Mutations in a minibinder against an OCRE domain-containing protein

The target is an OCRE domain-containing protein from Prymnesiophyceae: MPAERCFCAAARPPAQRCIDTIYAALVDAKEAAAVATPSETFEPSLDADGKILLELGEKGQYGLEALPDGRVLLFSPLIGPRYYDWDAENEWFYDKADGHLLVELLVRELMHITSVCVNL

The starting binder: MLPNVRELVDAERALDISSDFLLDVLDRAIEMIIELGEQAENGDPEYNPALLAVVHEQFRNFAKKQLGNERIVELADRAYDEVDAAGRQ

The two are predicted to dock like this:
């Protein structure tokens, strides 16, 4: 199978792309976290089901996963579970209840908890 | 306050950002640059140039990607250079 075919034919669902993008940004943020809060845990991982787990030690854990219905489920230690819907026109995930964007909420919470401005 | 840091602070306060979340992130980042600048000026033993470098890189990437604002990027670069110079004295 040509590599171009795998790339193009594997147009991933938006939720899976979102998870992949967020995970990469969390991994990239490990060095900054080590400088900003050297005694604190900042450990992102993916489990077998493709769910992100971000371990923050005493500050709790984040979880993110792509749902079968195309939503993204966030487990935040600050606000609990939140569901995000895909806006195809703007190409972002948002919470129907309050209109907040997943990326903006996550950057804000992580900045508050870790002093790291994760590049999402 | 160092002059270039003050200019960055003034420009941030003049921004018209519709997202309260992004404004809160920006405010926190500015507080960190202010504190680093004060530490550098005062010869504070807690001054950490590695932290300054991390904060600079994070802030300029945030200003580019989330704010789309090249003026803020320019002001951040000048403020960072100023704090770095102050910390070397």
């Amino acid at each position: 199978m040509p590599a171009e075919r795998c790339f193009c034919a594997a147009a991933r669902p938006p939720a899976q792309r979102c998870i992949d993008t967020i995970y990469a940004a969390l991994v990239d943020a490990k060095e900054a976290a080590a400088v900003a809060t050297p005694s604190e845990t900042f450990e992102p991982s993916l489990d077998a089901d493709g769910k992100i787990l971000l371990e923050l030690g005493e500050k709790g854990q984040y979880g993110l996963e792509a749902l079968p219905d195309g939503r993204v489920l966030l487990f935040s230690p600050l606000i609990g579970p939140r569901y995000y819907d895909w806006d195809a026109e703007n190409e972002w995930f948002y919470d129907k209840a309050d209109g907040h964007l997943l990326v903006e909420l996550l950057v804000r919470e992580l900045m508050h908890i870790t002093s790291v401005c994760v590049n999402l | 306050m160092l002059p270039n840091v003050r200019e960055l602070v003034d420009a941030e306060r003049a921004l018209d950002i519709s997202s309260d979340f992004l404004l809160d992130v920006l405010d926190r980042a500015i507080e960190m640059i202010i504190e680093l600048g004060e530490q550098a000026e005062n010869g504070d033993p807690e001054y950490n140039p590695a932290l300054l470098a991390v904060v600079h890189e994070q802030f300029r990437n945030f200003a580019k990607k989330q704010l789309g604002n090249e003026r803020i990027v320019e002001l951040a670069d000048r403020a960072y250079d100023e704090v770095d110079a102050a910390g070397r004295q």

Every structure and binding effect described here is a computational prediction, not a measurement.

1. Predicted binding improves after the binder mutations p.Arg28Phe/p.Ala29Phe/p.Gln66Tyr. On helix 2, Phe28 keeps the arginine's contact with target Met111 and adds Ser115, while Phe29 reaches target Cys117. On helix 3, Tyr66 hydrogen-bonds to the backbone of target Leu120, a residue the glutamine only grazed. Binder Ser19 loses its hydrogen bond to target Glu104. The rings plausibly cover this largely nonpolar surface better, though their contributions cannot be separated. This variant becomes the parent.

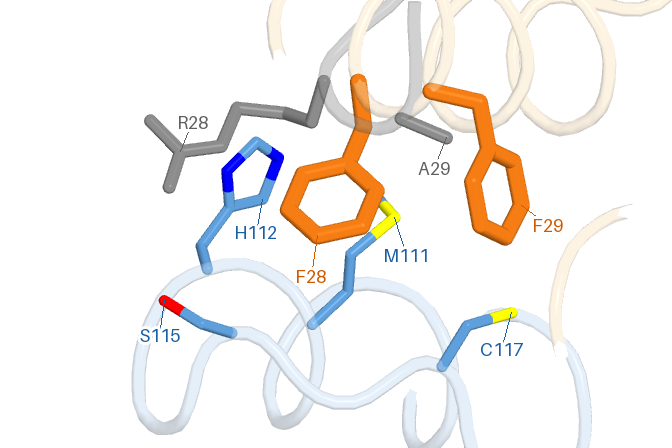
p.Arg28Phe/p.Ala29Phe near target Met111, Ser115 and Cys117, with old side chains gray, new ones orange and target residues blue. The close-ups each come from a single predicted structure, whose polar contacts are dashed; the text counts only contacts that most of the models share.

2. For p.Pro3Arg/p.Glu57Asp/p.Asn61Phe, computed binding is much weaker. Binder positions 3 and 57 make no lasting target contact before or after, and Phe61 lies against target Asn119 as the asparagine did. However, binder Gln58 stops packing against target Val116 and Cys117, which binder Phe28 now touches, and binder Lys65 loses its packing with target Leu120. Helix 3 may sit less well along this target loop.

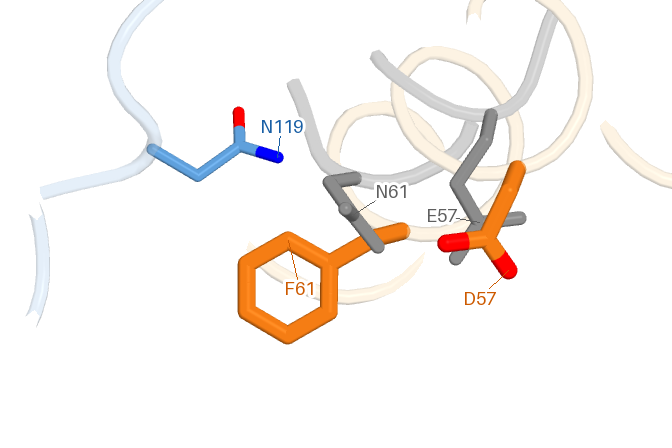
p.Asn61Phe/p.Glu57Asp with target Asn119.

3. The p.Asp24Tyr/p.Leu51Phe/p.Tyr66Gln variant shows greatly reduced predicted binding, and no reliable complex emerges. In the parent, Asp24 forms a salt bridge with target Arg108, Leu51 rests on target Ala36, and Tyr66 bonds to the target backbone. Losing the charge, enlarging the leucine or giving up the tyrosine could each be responsible.

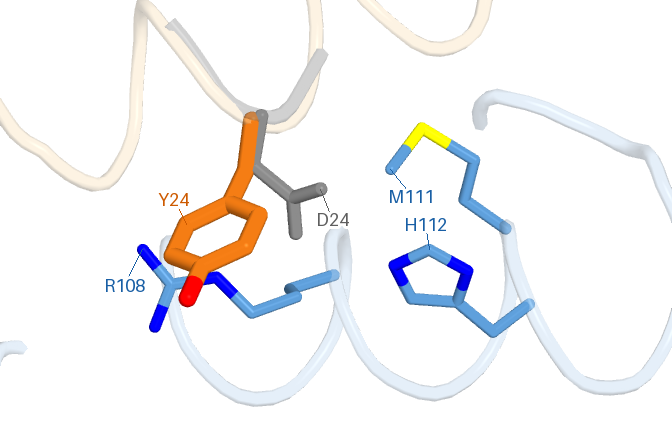
p.Asp24Tyr, overlaid on the parent's pose, with target Arg108, Met111 and His112.

4. Here p.Asp24Glu/p.Val25Ala is examined, and modelled binding is sharply diminished. Glu24 keeps the salt bridge to target Arg108 and adds a hydrogen bond to His112. Ala25 still touches target Met111, although binder Asn61 leaves target Asn119. These contacts hardly explain so large a drop; perhaps alanine fills the space poorly, or the longer acid shifts helix 2.

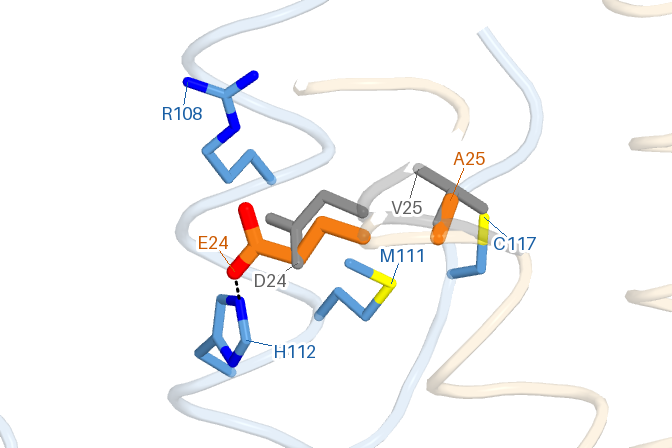
p.Asp24Glu/p.Val25Ala with target Arg108, Met111 and His112.

5. If p.Asp20Trp/p.Gln58Phe is made, binding is expected to be far poorer, and the binder cannot be placed with confidence. The parent's Asp20 only brushes target Arg108, but its Gln58 packs against target Val116 and Cys117 and hydrogen-bonds to the Cys117 backbone. A phenyl ring cannot supply that bond, making position 58 the likelier culprit, though the bulky tryptophan may contribute.

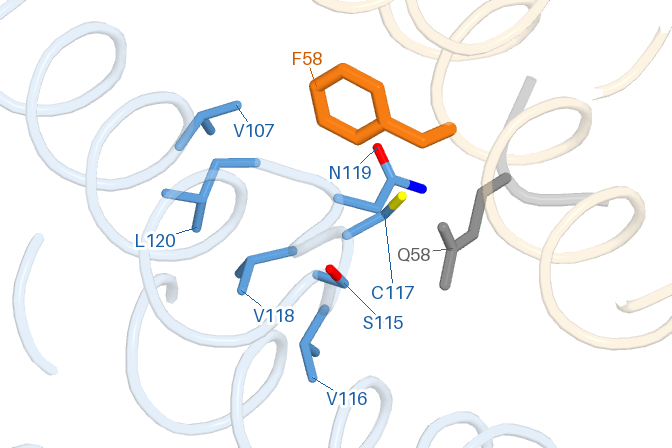
p.Gln58Phe beside the target stretch from Ser115 to Leu120.

6. Predicted binding after p.Phe21Tyr/p.Phe29Leu/p.Asn61Asp is essentially unchanged. Tyr21 lies against target Glu104, Val107 and Arg108 just as the phenylalanine did, and Leu29 keeps the contact with target Cys117. Asp61 only grazes target Asn119. Position 21 seems to accept a hydroxyl, and position 29 an aliphatic side chain. The parent is retained.

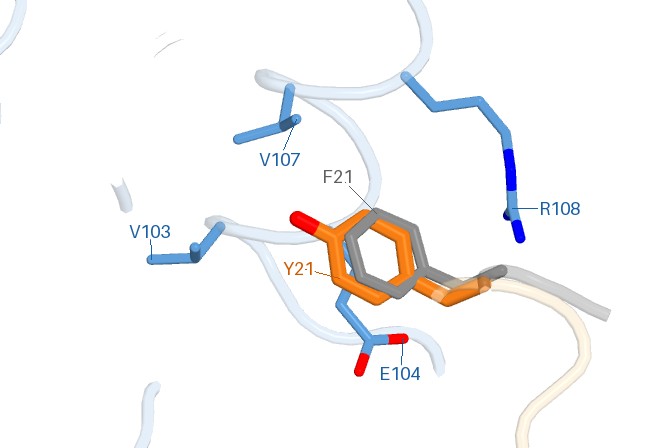
p.Phe21Tyr with target Glu104, Val107 and Arg108.

7. The computation gives weaker binding for p.Asp20Glu/p.Phe28Arg/p.Tyr66Gln. Glu20 stays as marginal to target Arg108 as the aspartate was. Arg28 keeps target Met111 but loses Ser115, Gln66 finds no stable partner, and binder Lys65 also gives up its bond to the target Leu120 backbone. Since the binder still carries Phe29, the earlier gain probably owes something to Phe28, Tyr66 or both.

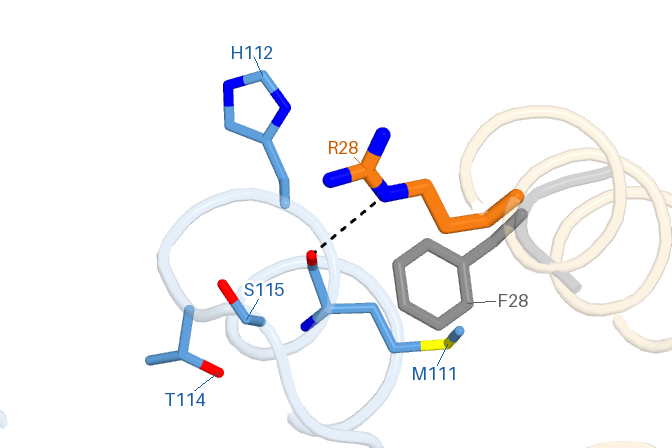
p.Phe28Arg with target Met111, His112 and Ser115.

8. The p.Phe29Leu/p.Gln58Arg variant shows a steep fall in predicted binding and has no trustworthy pose. Both mutated positions contact target Cys117 in the parent. Leu29 is tolerated in variant 6, so suspicion falls on Arg58. Arginine can donate hydrogen bonds, but its length and charge may not suit the place where glutamine meets the target backbone.

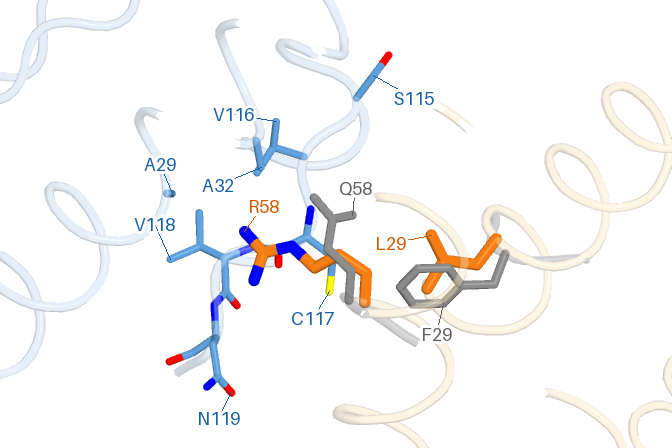
p.Gln58Arg/p.Phe29Leu, overlaid on the parent's pose, with target Ala32, Val116 and Cys117.

9. Next comes p.Asn61Phe/p.Tyr66Asn, which diminishes modelled binding. Phe61 does not keep the asparagine's contact with target Asn119, and Asn66 loses the tyrosine's bond to the target Leu120 backbone, probably because it is too short. Binder Gln58 also stops packing against target Val116 and Cys117, so helix 3 appears to loosen along the whole loop.

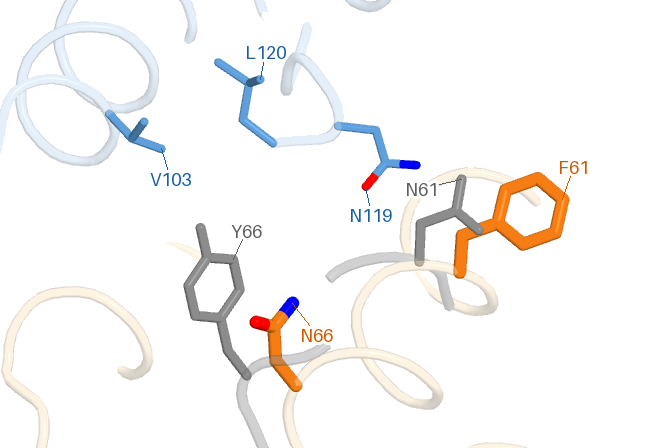
p.Tyr66Asn/p.Asn61Phe with target Val103, Asn119 and Leu120.

10. With p.Gln58Ile/p.Tyr66Trp, binding is expected to be much poorer, and no convincing complex forms. The parent uses these positions to hydrogen-bond to the backbone of target Cys117 and Leu120, respectively. Isoleucine has no polar group, and tryptophan holds its donor in a different place from the tyrosine hydroxyl, so bulk is probably no substitute for those bonds.

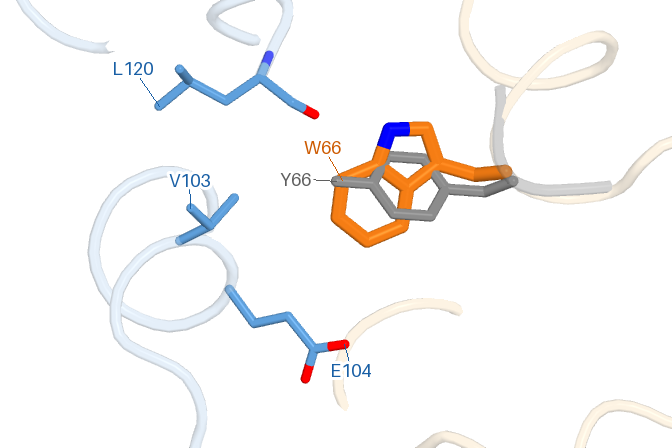
p.Tyr66Trp, overlaid on the parent's pose, with target Val103, Glu104 and Leu120.

11. Predicted binding drops severely after p.Phe21Pro/p.Ala50Ile, leaving the binder's position uncertain. Proline removes the ring that lies across target Glu104, Val107 and Arg108, and may disturb the start of helix 2. Isoleucine adds a branched side chain to helix 3 where alanine just brushed target Val35. Either could do the damage.

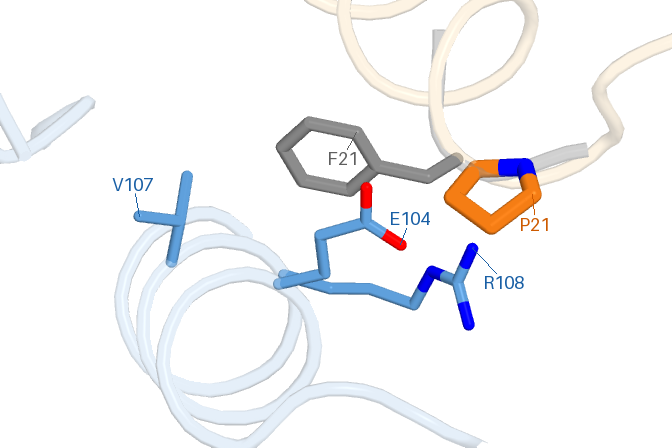
p.Phe21Pro, overlaid on the parent's pose, with target Glu104, Val107 and Arg108.

12. For p.Asp24Gln/p.Asn48Val/p.Lys65Arg, computed binding is far weaker, again without a dependable pose. Glutamine cannot keep Asp24's salt bridge to target Arg108. The parent's Lys65 hydrogen-bonds to target Asn119 and the Leu120 backbone, an arrangement the broader arginine may not reproduce. Asn48, in a binder loop, had only slight contact with target Val35. The blame cannot be apportioned.

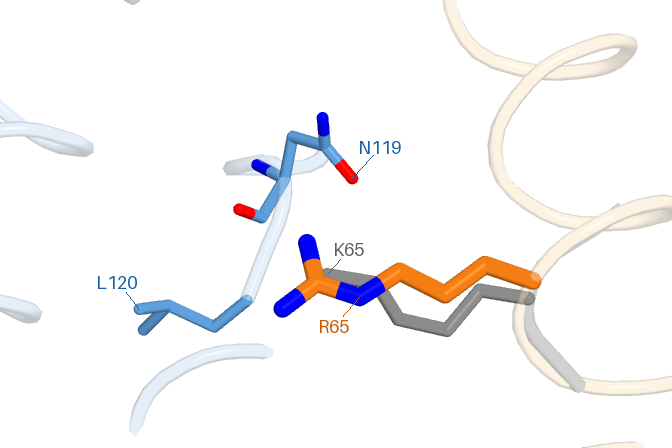
p.Lys65Arg, overlaid on the parent's pose, with target Asn119 and Leu120.

13. The p.Phe28Met/p.Leu51Ile variant shows about the same predicted binding as the parent. Met28 stays on target Met111 and trades Ser115 for His112, while Ile51 only skims target Val35 and Ala36, loosening the leucine's contact. Binder Ser19 regains its bond to target Glu104, but binder Val25 leaves target Met111. Gains and losses may cancel, and a flexible hydrophobic residue seems adequate at 28. The parent stays.

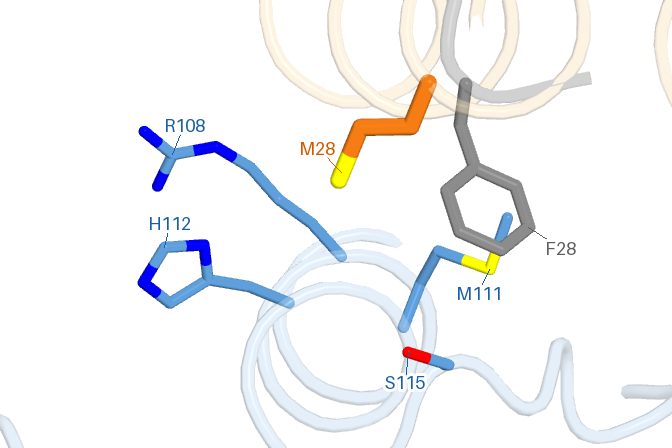
p.Phe28Met with target Met111, His112 and Ser115.

14. Here the mutations are p.Asp20Ile/p.Phe21Tyr/p.Ala50Ile, and modelled binding is greatly diminished. Ile20 loses the aspartate's slight contact with target Arg108, Tyr21 exchanges target Val107 for His100 and Leu105, and Ile50 now packs against target Val35. Helix 2 gains other contacts too, while binder Asn61 leaves target Asn119, so the contacts give no clear explanation. Tyr21 is tolerated in variant 6, which points toward the isoleucines.

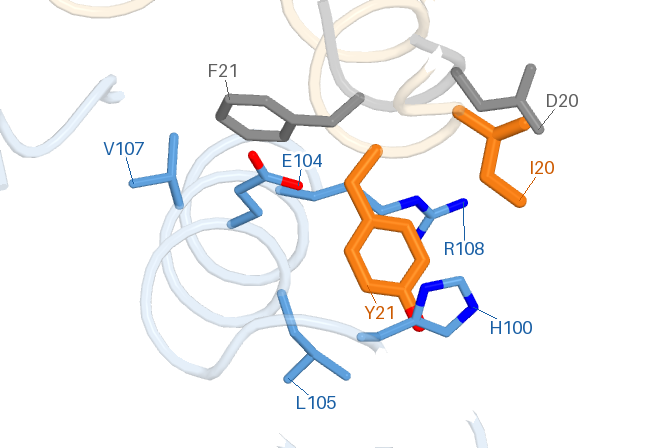
p.Phe21Tyr/p.Asp20Ile with target His100, Glu104, Leu105, Val107 and Arg108.

15. If p.Asn4Arg/p.Ala50Lys is made, binding is expected to be better. Position 4, on helix 1, has no lasting target contact either way, and Lys50 grazes target Val35 just as alanine did. The contacts do not account for the gain, which might reflect added positive charge on an acidic binder or an effect on its fold. This variant becomes the parent.

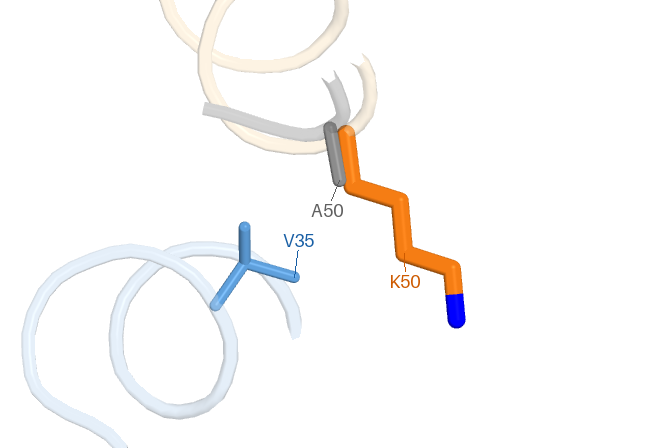
p.Ala50Lys with target Val35.

16. Predicted binding after p.Leu23Gln/p.Asn61Phe is strongly reduced. Phe61 packs against target Asn119 as the asparagine did, and binder Lys65 loses its hydrogen bond to that residue, a small change for such a fall. Position 23 has no stable target contact in either form, so the leucine may instead support the binder's own fold.

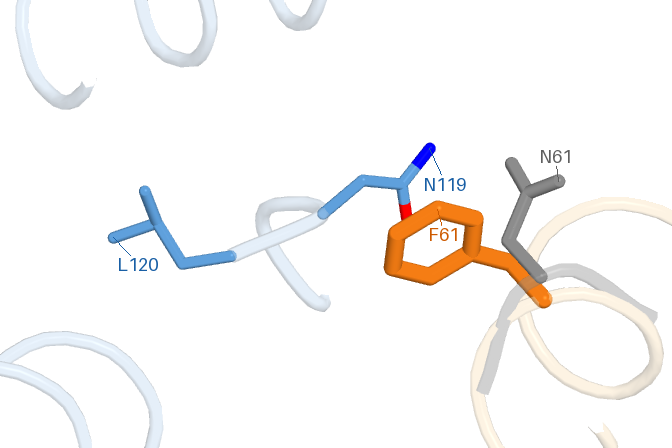
p.Asn61Phe with target Asn119 and Leu120.

17. The computation gives tighter binding for p.Leu22Lys/p.Glu46Asp/p.Asn61Phe. Binder positions 22 and 46 make no steady target contact before or after, but Phe61 now spans target Asn119 and Leu120. Binder Glu57 gains a hydrogen bond to target Asn119 as binder Lys65 loses its own, and binder Lys50 settles against target Val35. Phe61 also occurs in variants 2, 9 and 16, all predicted to be worse, so its value probably depends on the accompanying mutations. This variant is carried forward.

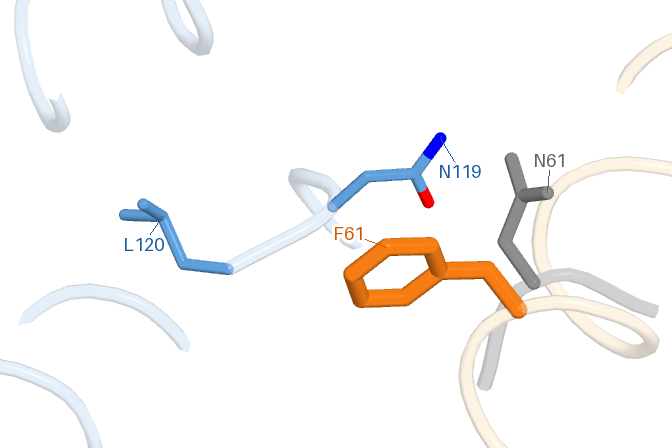
p.Asn61Phe beside target Asn119 and Leu120.

Variant 17 is the best design overall, combining the mutations of variants 1, 15 and 17. Its interface is modelled with confidence, and its predicted binding is far better than that of the starting binder.

The final sequence: MLPRVRELVDAERALDISSDFKLDVLDFFIEMIIELGEQAENGDPDYNPKLLAVVHEQFRFFAKKYLGNERIVELADRAYDEVDAAGRQ

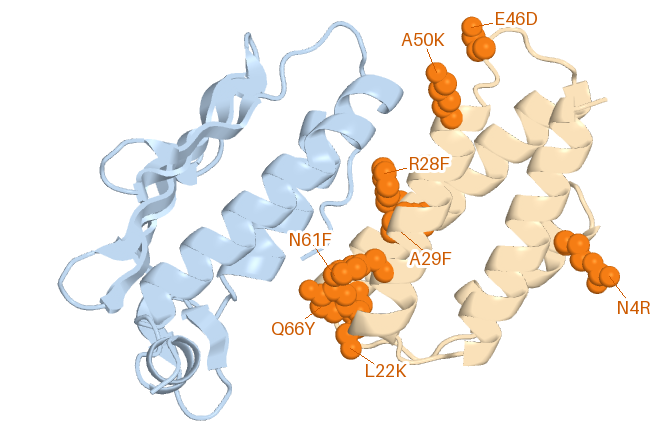
The final complex, with the target pale blue, the binder pale orange and side chains that differ from the start as orange spheres.

Against the target helix running from Glu104 to Met111, the predictions favor a mostly hydrophobic face on binder helix 2. That means an aromatic ring at 21, valine at 25, and phenylalanine or methionine at 28, with Asp24 pairing with target Arg108. Phenylalanine or leucine at 29 covers target Cys117. On binder helix 3, Lys50, Leu51 and Val54 meet the small nonpolar patch of target Ala32, Val35 and Ala36.

Along the target loop from Cys117 to Leu120, the predictions favor side chains that can hydrogen-bond to its backbone: Gln58 for Cys117, and Lys65 and Tyr66 for Leu120. Binder Glu57 and Phe61 add contacts around target Asn119, though the phenylalanine succeeds in only one setting.

The predictions argue against replacing binder Asp24, Gln58 or Tyr66, since every variant that does so fares worse. They also disfavor variants with bulky hydrophobic residues at 20, proline at 21, glutamine at 23, alanine at 25, isoleucine at 50 or arginine at 65. No mutation is tested alone, so these preferences remain inferences, and extra contacts do not by themselves ensure better predicted binding.